The target is biotin attachment protein from Burkholderiales.

Target sequence: MKSICAIVSGRVIQCLRLEGDQVQPGDEVLKIESMKMEIPVETEISGCIAKWLVKEGDDVQEGQVVAELS

Starting antibody Fv, with heavy (H:) and light (L:) chains each numbered sequentially: VH: QVQLQQSGPDVVRPGVSVKISCKGSGYDFTRSAIHWVKQSHAKSLEWIGVIDVFLNLTKYNQKFKGKAAITVDKSSSTAYLELARLTSEDSAIYYCASIDSQFDSEYWGQGTSVTVSS VL: DIVLTQSPATLSVTPGDSVSLSCRASQTVYDLLHWYQQKSHESPRLLIKYATTLQSGIPSRFSGSGSGTDFTLSINSVETEDFGMYFCQQFGSSPFTFGAGTKLELK

Predicted structure:
Amino acid sequence: MKSICAIVSGRVIQCLRLEGDQVQPGDEVLKIESMKMEIPVETEISGCIAKWLVKEGDDVQEGQVVAELS
Amino acid sequence: QVQLQQSGPDVVRPGVSVKISCKGSGYDFTRSAIHWVKQSHAKSLEWIGVIDVFLNLTKYNQKFKGKAAITVDKSSSTAYLELARLTSEDSAIYYCASIDSQFDSEYWGQGTSVTVSS
Amino acid sequence: DIVLTQSPATLSVTPGDSVSLSCRASQTVYDLLHWYQQKSHESPRLLIKYATTLQSGIPSRFSGSGSGTDFTLSINSVETEDFGMYFCQQFGSSPFTFGAGTKLELK
């Protein structure tokens, strides 16, 4: 199972990709507001975004799975 | 318990640089972000920028690019603000403010006065 | 840059009065706005985070409301320790600007 995890605790402010999008390592997929700054989440692996497990406005915890890749 | 201790006041001549320190204690400095704020005359507050200590990620107010450099030394739990080529417009109190990623708590240093005298 | 307009610039009150302080943003900042208190010769202190959430350790007489562009800090029954400056700061868009402040002072 390939997945993308939040790198900090915070609030999702923007999902930058849609389900079905192909991503490569280094692509920004999510922005999290934390500690009064925007922190980009990058994928470390290639794949297709199969499912978003979070949406804009959701609170997330560090290490939480936010997307599944196929 | 949490404390941000800033370096003492500086009185400097125009054209030189100054480096302000902000030492954090009583929390996990490495999982924090450090914001820097300038307070000049008339009580006005200006955000200078921020560093995420863990990710080593910085963001600056465009107004302060080329003027300010924000760095951190993780081993000493100290953040730094360096101000270059000082003019009288740089005379102000400079604050560090730390936000802890685990507890959503915000702490402020006592401020560092910088006076640029001709 | 997002401009935060705080009004009024000064509030003169007697202890026990209830007051409201306004912060208006030039464009939406959602709820990404904090309120701070700064007493004379002190550092700012966080009062309200994310427009409405009371910071731990802050007296319950303080409250925040609003979202988008219009924000209000309310103080029910002002106490003498409440006099000082009040600032809003937005962090919805860089640079993270502050308002010019409202001074709360003894009438």
């Amino acid at each position: 199972m390939k997945s993308i995890c939040a790198i900090v605790s915070g609030r999702v402010i923007q999902c930058l990709r849609l389900e079905g999008d192909q991503v490569q390592p280094g692509d920004e997929v999510l922005k999290i507001e934390s500690m009064k700054m925007e922190i980009p989440v990058e994928t470390e692996i290639s794949g297709c975004i199969a499912k978003w497990l979070v949406k804009e406005g959701d609170d997330v915890q560090e290490g939480q799975v936010v997307a599944e890749l196929s | 318990q949490v404390q941000l201790q800033q370096s003492g006041p500086d009185v400097v001549r125009p054209g030189v640089s100054v480096k302000i320190s902000c030492k954090g204690s009583g929390y996990d400095f490495t999982r924090s972000a450090i914001h820097w704020v300038k307070q000049s005359h008339a009580k006005s507050l200006e955000w200078i920028g921020v560093i995420d200590v863990f990710l080593n990620l910085t963001k600056y107010n465009q107004k302060f690019k080329g003027k300010a450099a924000i760095t951190v030394d993780k081993s000493s739990s100290t953040a730094y603000l360096e101000l270059a080529r000082l003019t009288s417009e740089d005379s102000a109190i400079y604050y560090c403010a730390s936000i802890d990623s685990q507890f959503d708590s915000e702490y402020w240093g006592q401020g560092t006065s910088v006076t640029v005298s001709s | 840059d997002i401009v935060l307009t705080q009004s009024p610039a000064t509030l003169s009150v007697t202890p026990g009065d209830s007051v409201s302080l306004s912060c208006r943003a030039s464009q939406t900042v959602y709820d990404l706005l904090h309120w701070y208190q700064q007493k004379s010769h002190e550092s700012p202190r966080l009062l309200i985070k994310y427009a409405t959430t009371l910071q731990s350790g802050i007296p319950s007489r303080f409250s925040g409301s609003g979202s988008g562009t219009d924000f209000t800090l309310s103080i029910n029954s002002v106490e003498t320790e409440d006099f000082g400056m009040y600032f809003c700061q937005q962090f919805g868009s860089s640079p993270f600007t502050f308002g010019a402040g409202t001074k709360l002072e003894l009438k």

All structures and binding effects described here are computed predictions, not laboratory measurements.

The first design changes H:isoleucine 99 to tyrosine, H:glutamate 106 to tyrosine and L:leucine 32 to methionine, and is expected to reduce affinity sharply. Originally, H:Ile99 in CDR-H3 rests against target Met35 and Lys36, H:Glu106 forms a salt bridge with that lysine, and L:Leu32 grazes target Arg11 and Glu33. The edited antibody has no reliably predicted placement. Losing the lysine's charge partner while adding bulky rings is a plausible cause, though no edit is tested alone.

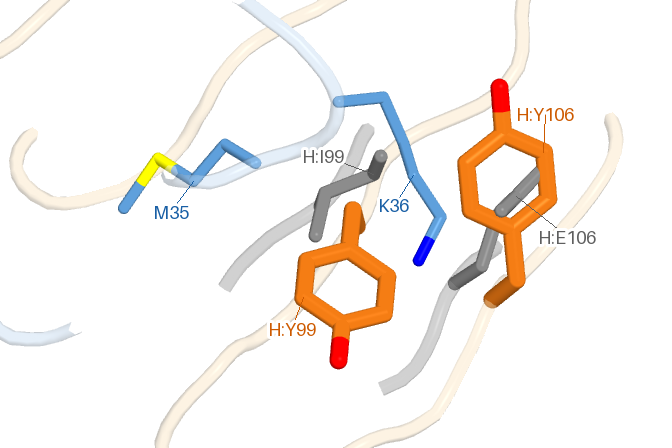
H:Ile99 and H:Glu106 to tyrosine near target Met35 and Lys36, with old side chains gray, new ones orange and target residues blue. The close-ups each come from a single predicted structure, whose polar contacts are dashed; the description keeps to bonds found in a majority of the models.

Changing L:histidine 34 to glutamine in CDR-L1 is expected to reduce affinity. Both side chains lie against target Lys36, so the contacts alone do not explain the loss. The flat, rigid ring may support the lysine better than a flexible amide does.

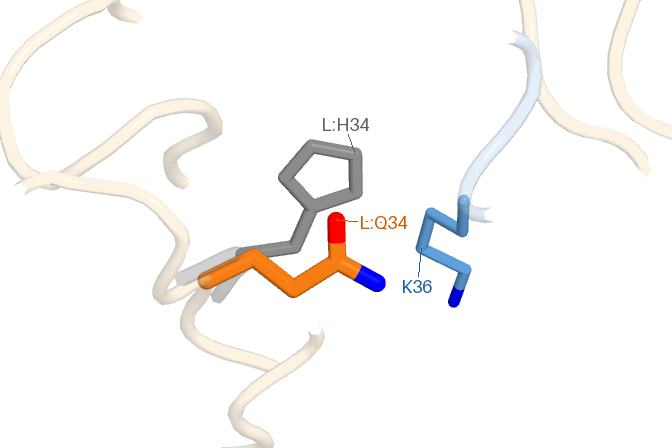
L:His34 to glutamine, beside target Lys36.

With H:glutamine 102 to histidine, affinity is expected to stay about the same. Neither residue holds a steady contact with the target from this CDR-H3 position. The starting design remains the running best.

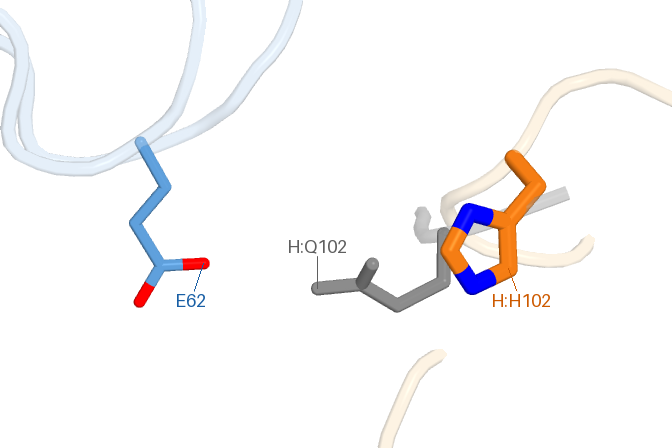
H:Gln102 to histidine, shown with target Glu62.

The next design pairs H:leucine 55 to glycine with L:aspartate 31 to glutamate, and little change in affinity is expected. Position H:55 in CDR-H2 loses its contact with target Ile7. The longer acid at L:31 keeps its charge but not the salt bridge to target Arg11. Neither interaction seems essential, and the edits are not kept.

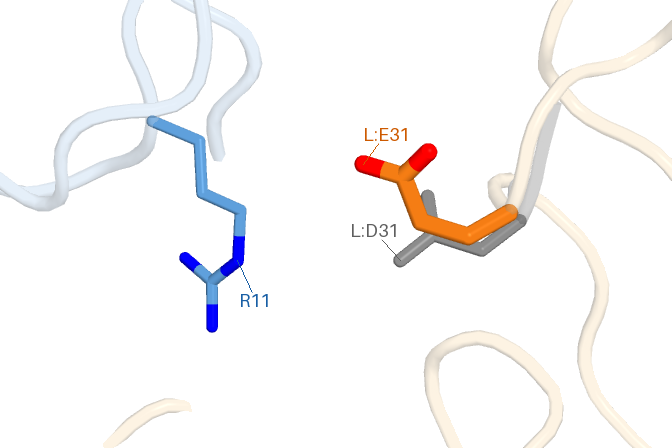
L:Asp31 to glutamate, near target Arg11.

A single edit in CDR-L3, L:phenylalanine 91 to isoleucine, is expected to reduce affinity greatly. Isoleucine still touches target Glu33 and Lys36, as phenylalanine does. The difference is probably shape: a broad aromatic face can cover the carbon stretches of these long side chains in a way that a branched group cannot.

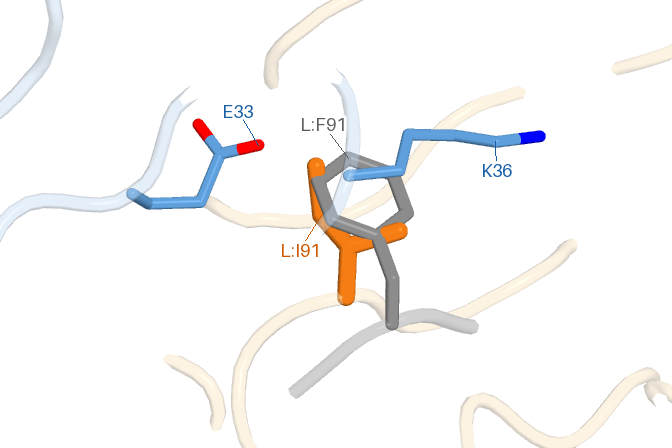
L:Phe91 to isoleucine, against target Glu33 and Lys36.

Combining L:tyrosine 50 to isoleucine with L:phenylalanine 91 to tyrosine is expected to reduce affinity. In CDR-L2, L:Tyr50 both leans on target Glu33 and hydrogen bonds to it, whereas isoleucine makes no steady contact. L:Tyr91 retains the contacts with target Glu33 and Lys36, but L:Phe96 loses touch with target Met37. Either the missing ring at L:50 or the added hydroxyl at L:91 could be responsible.

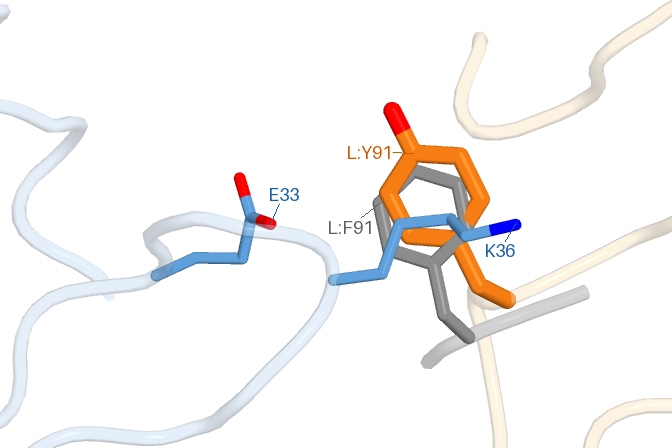
L:Phe91 to tyrosine, with target Glu33 and Lys36.

Two CDR-H3 edits, H:isoleucine 99 to valine and H:aspartate 104 to glutamine, are together expected to enhance affinity. The smaller valine stays against target Met35 but no longer reaches target Lys36. Where the aspartate had no steady contact, H:Gln104 hydrogen bonds to target Ser34 and the backbone of target Met35. A longer, neutral amide that can both donate and accept hydrogen bonds seems suited to this spot, although the two edits' contributions cannot be separated. This design becomes the running best.

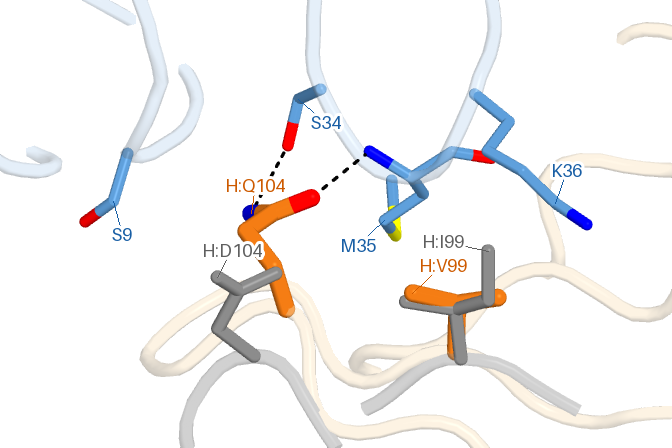
H:Ile99 to valine and H:Asp104 to glutamine, around target Ser9, Ser34, Met35 and Lys36.

Changing H:phenylalanine 54 to leucine, H:leucine 57 to phenylalanine and L:tyrosine 50 to phenylalanine is expected to reduce affinity. Position H:54 has no steady contact either way, and H:57 continues to touch target Met37. Without the hydroxyl, L:Phe50 cannot hydrogen bond to target Glu33 and only brushes it and target Arg11. H:Gln104 also loses its bond to target Ser34. The cost may lie in these lost bonds or in the larger ring at H:57.

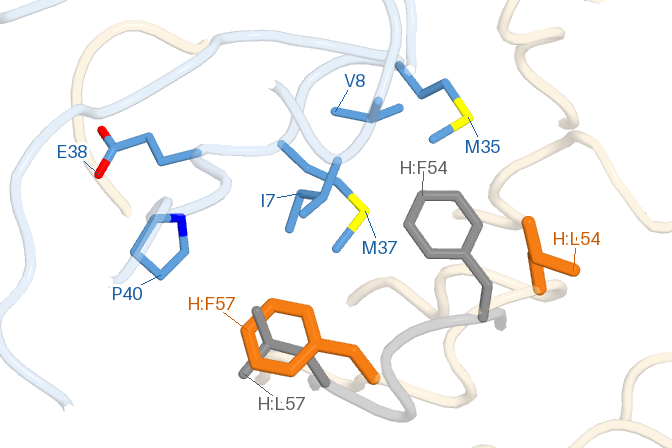
H:Leu57 to phenylalanine and H:Phe54 to leucine, near target Ile7, Met35 and Met37.

Affinity is expected to hold steady with L:leucine 32 to arginine. Leucine only skims target Glu33, and arginine similarly skims target Ile13 and Glu33. No salt bridge appears, so placing a positive charge near an acid is evidently not enough here.

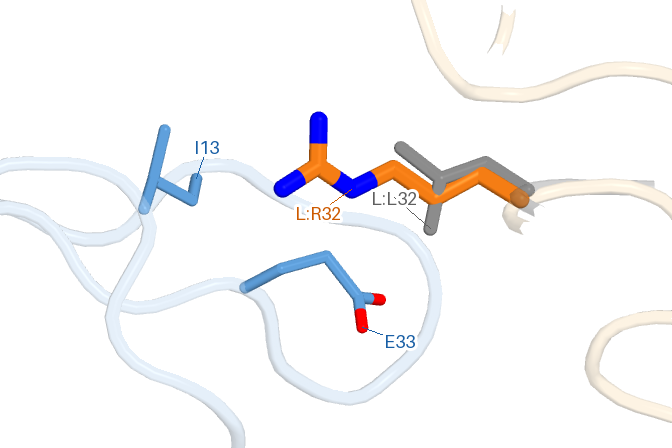
L:Leu32 to arginine, near target Ile13 and Glu33.

The edit H:glutamine 102 to threonine is expected to leave affinity essentially unchanged. Glutamine has a marginal contact with target Ser9 in the running best, and threonine has no steady one. As with histidine earlier, the choice of side chain seems to matter little.

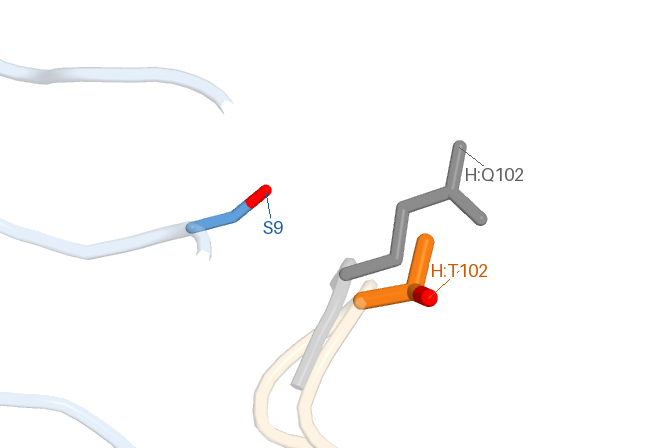
H:Gln102 to threonine, near target Ser9.

In CDR-H2, H:aspartate 52 to valine is expected to enhance affinity. Both residues sit against target Met37, but valine offers the methionine a nonpolar surface and probably avoids the cost of stripping water from a carboxylate. Nearby, H:Leu55 gains contact with target Ile39, and H:Lys59 with target Met37. The valine joins the running best, and because it is the only edit, the predicted gain belongs to it.

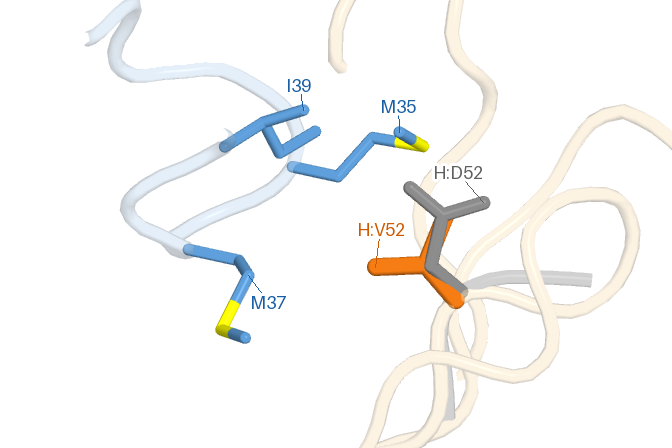
H:Asp52 to valine, among target Met35, Met37 and Ile39.

A design with H:arginine 31 to glutamate, H:valine 50 to phenylalanine and L:tyrosine 50 to leucine is expected to reduce affinity substantially. In CDR-H1, the salt bridge from H:Arg31 to target Glu62 gives way to neighboring negative charges. L:Leu50 lacks the hydrogen bond to target Glu33 and hardly reaches it. H:Phe50 still meets target Met37, but its bulk may displace CDR-H2: H:Leu55 leaves target Ile7 and Ile39, and H:Leu57 leaves target Met37, while H:Phe54 finds target Met35. Any of the three edits could contribute.

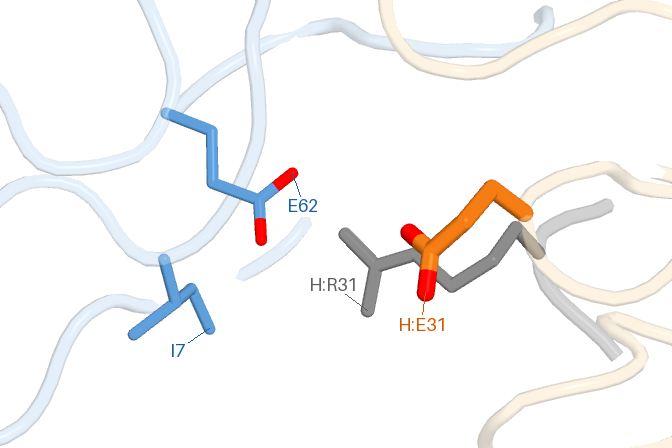
H:Arg31 to glutamate, with target Ile7 and Glu62.

Taken together, H:leucine 55 to alanine, H:valine 99 to alanine and L:phenylalanine 96 to leucine are expected to have little effect on affinity. H:Ala55 gives up target Ile7 and Ile39, H:Ala99 still touches target Met35, and L:Leu96 sits more firmly against target Lys36 than phenylalanine did. H:Gln104 loses its hold on target Ser34 and Met35, while H:Arg31 gains a hydrogen bond to the backbone of target Ile7. Gains and losses may cancel, and the running best stands.

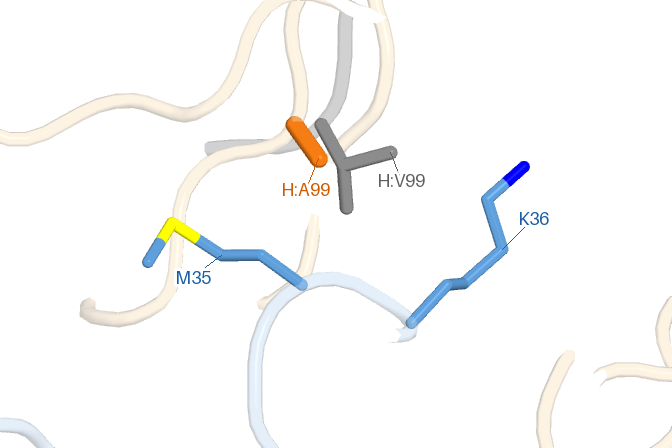
H:Val99 to alanine, beside target Met35 and Lys36.

The combination of H:serine 101 to glutamate, H:phenylalanine 103 to histidine and L:leucine 32 to phenylalanine is expected to enhance affinity. Serine touched only target Met35, whereas H:Glu101 also extends along target Val8 and Ser9 and hydrogen bonds to the backbone of the latter. Position H:103 has no steady contact before or after, and L:32 rests on target Glu33 in both cases. The gain comes despite losing the H:Arg31 salt bridge to target Glu62 and the H:Leu55 contact with target Ile39. The glutamate's reach is a plausible explanation, though it is not isolated. All three edits enter the running best.

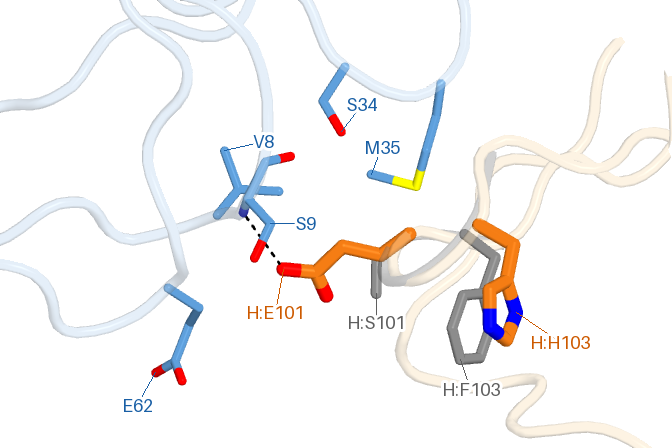
H:Ser101 to glutamate and H:Phe103 to histidine, with target Val8, Ser9, Ser34, Met35 and Glu62.

Reversing a charge with H:lysine 59 to aspartate is expected to make no appreciable difference to affinity. Both residues touch the uncharged target Met37, which suggests that the sign of the charge is unimportant at this position.

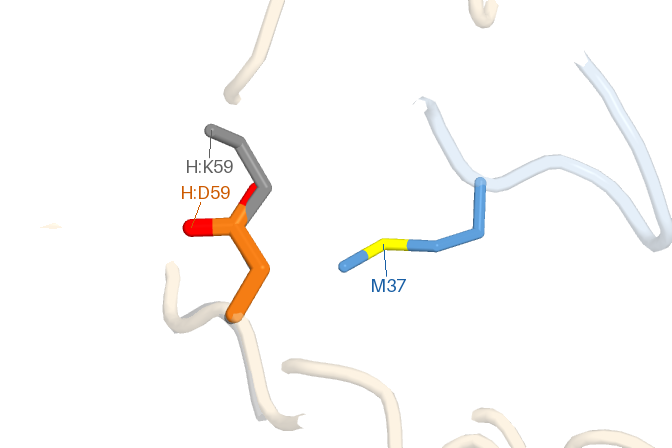
H:Lys59 to aspartate, next to target Met37.

For H:aspartate 100 to serine with L:tyrosine 50 to phenylalanine, affinity is expected to remain similar. Position H:100 only grazes target Met35 with either residue. L:Phe50 loses the hydrogen bond to target Glu33, but this time its ring stays against that residue. The ring may therefore matter more than the hydroxyl, unless the serine masks a loss. Neither edit is kept.

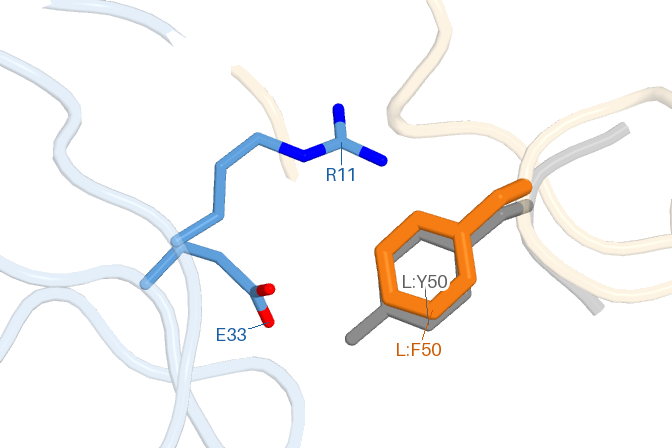
L:Tyr50 to phenylalanine, with target Arg11 and Glu33.

The best design overall carries H:Val52, H:Val99, H:Glu101, H:His103, H:Gln104 and L:Phe32. Its interface is confidently predicted, and it is expected to enhance affinity greatly over the start.

Final sequence: VH: QVQLQQSGPDVVRPGVSVKISCKGSGYDFTRSAIHWVKQSHAKSLEWIGVIVVFLNLTKYNQKFKGKAAITVDKSSSTAYLELARLTSEDSAIYYCASVDEQHQSEYWGQGTSVTVSS VL: DIVLTQSPATLSVTPGDSVSLSCRASQTVYDFLHWYQQKSHESPRLLIKYATTLQSGIPSRFSGSGSGTDFTLSINSVETEDFGMYFCQQFGSSPFTFGAGTKLELK

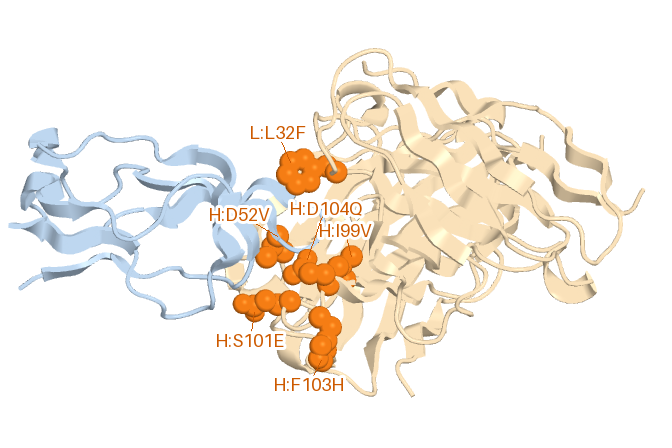
The final complex, with the target pale blue, the binder pale orange and side chains that differ from the start as orange spheres.

The predictions favor a binder built around the target's stretch from Glu33 to Met37. Target Lys36 is held by an acid at H:106, hydrogen bonds from L:Tyr36 and L:Gln89, and the rings of L:His34 and L:Phe91. Target Glu33 is best served by aromatic rings at L:91 and L:50. Target Met37 suits modest nonpolar side chains at H:50, H:52 and H:57, while target Met35 lies against small ones at H:33 and H:99. Polar groups are favored where they can reach the target's backbone: H:His35 and H:Gln104 at Met35, and H:Glu101 at Ser9. Positions H:55, H:59 and H:102 appear tolerant.

The clearest things to avoid are isoleucine at L:91, glutamine at L:34 and aspartate at H:52. On evidence from combined edits only, the predictions also disfavor bulky rings at H:50, H:57, H:99 and H:106, aliphatic residues at L:50, and an acid at H:31 facing target Glu62.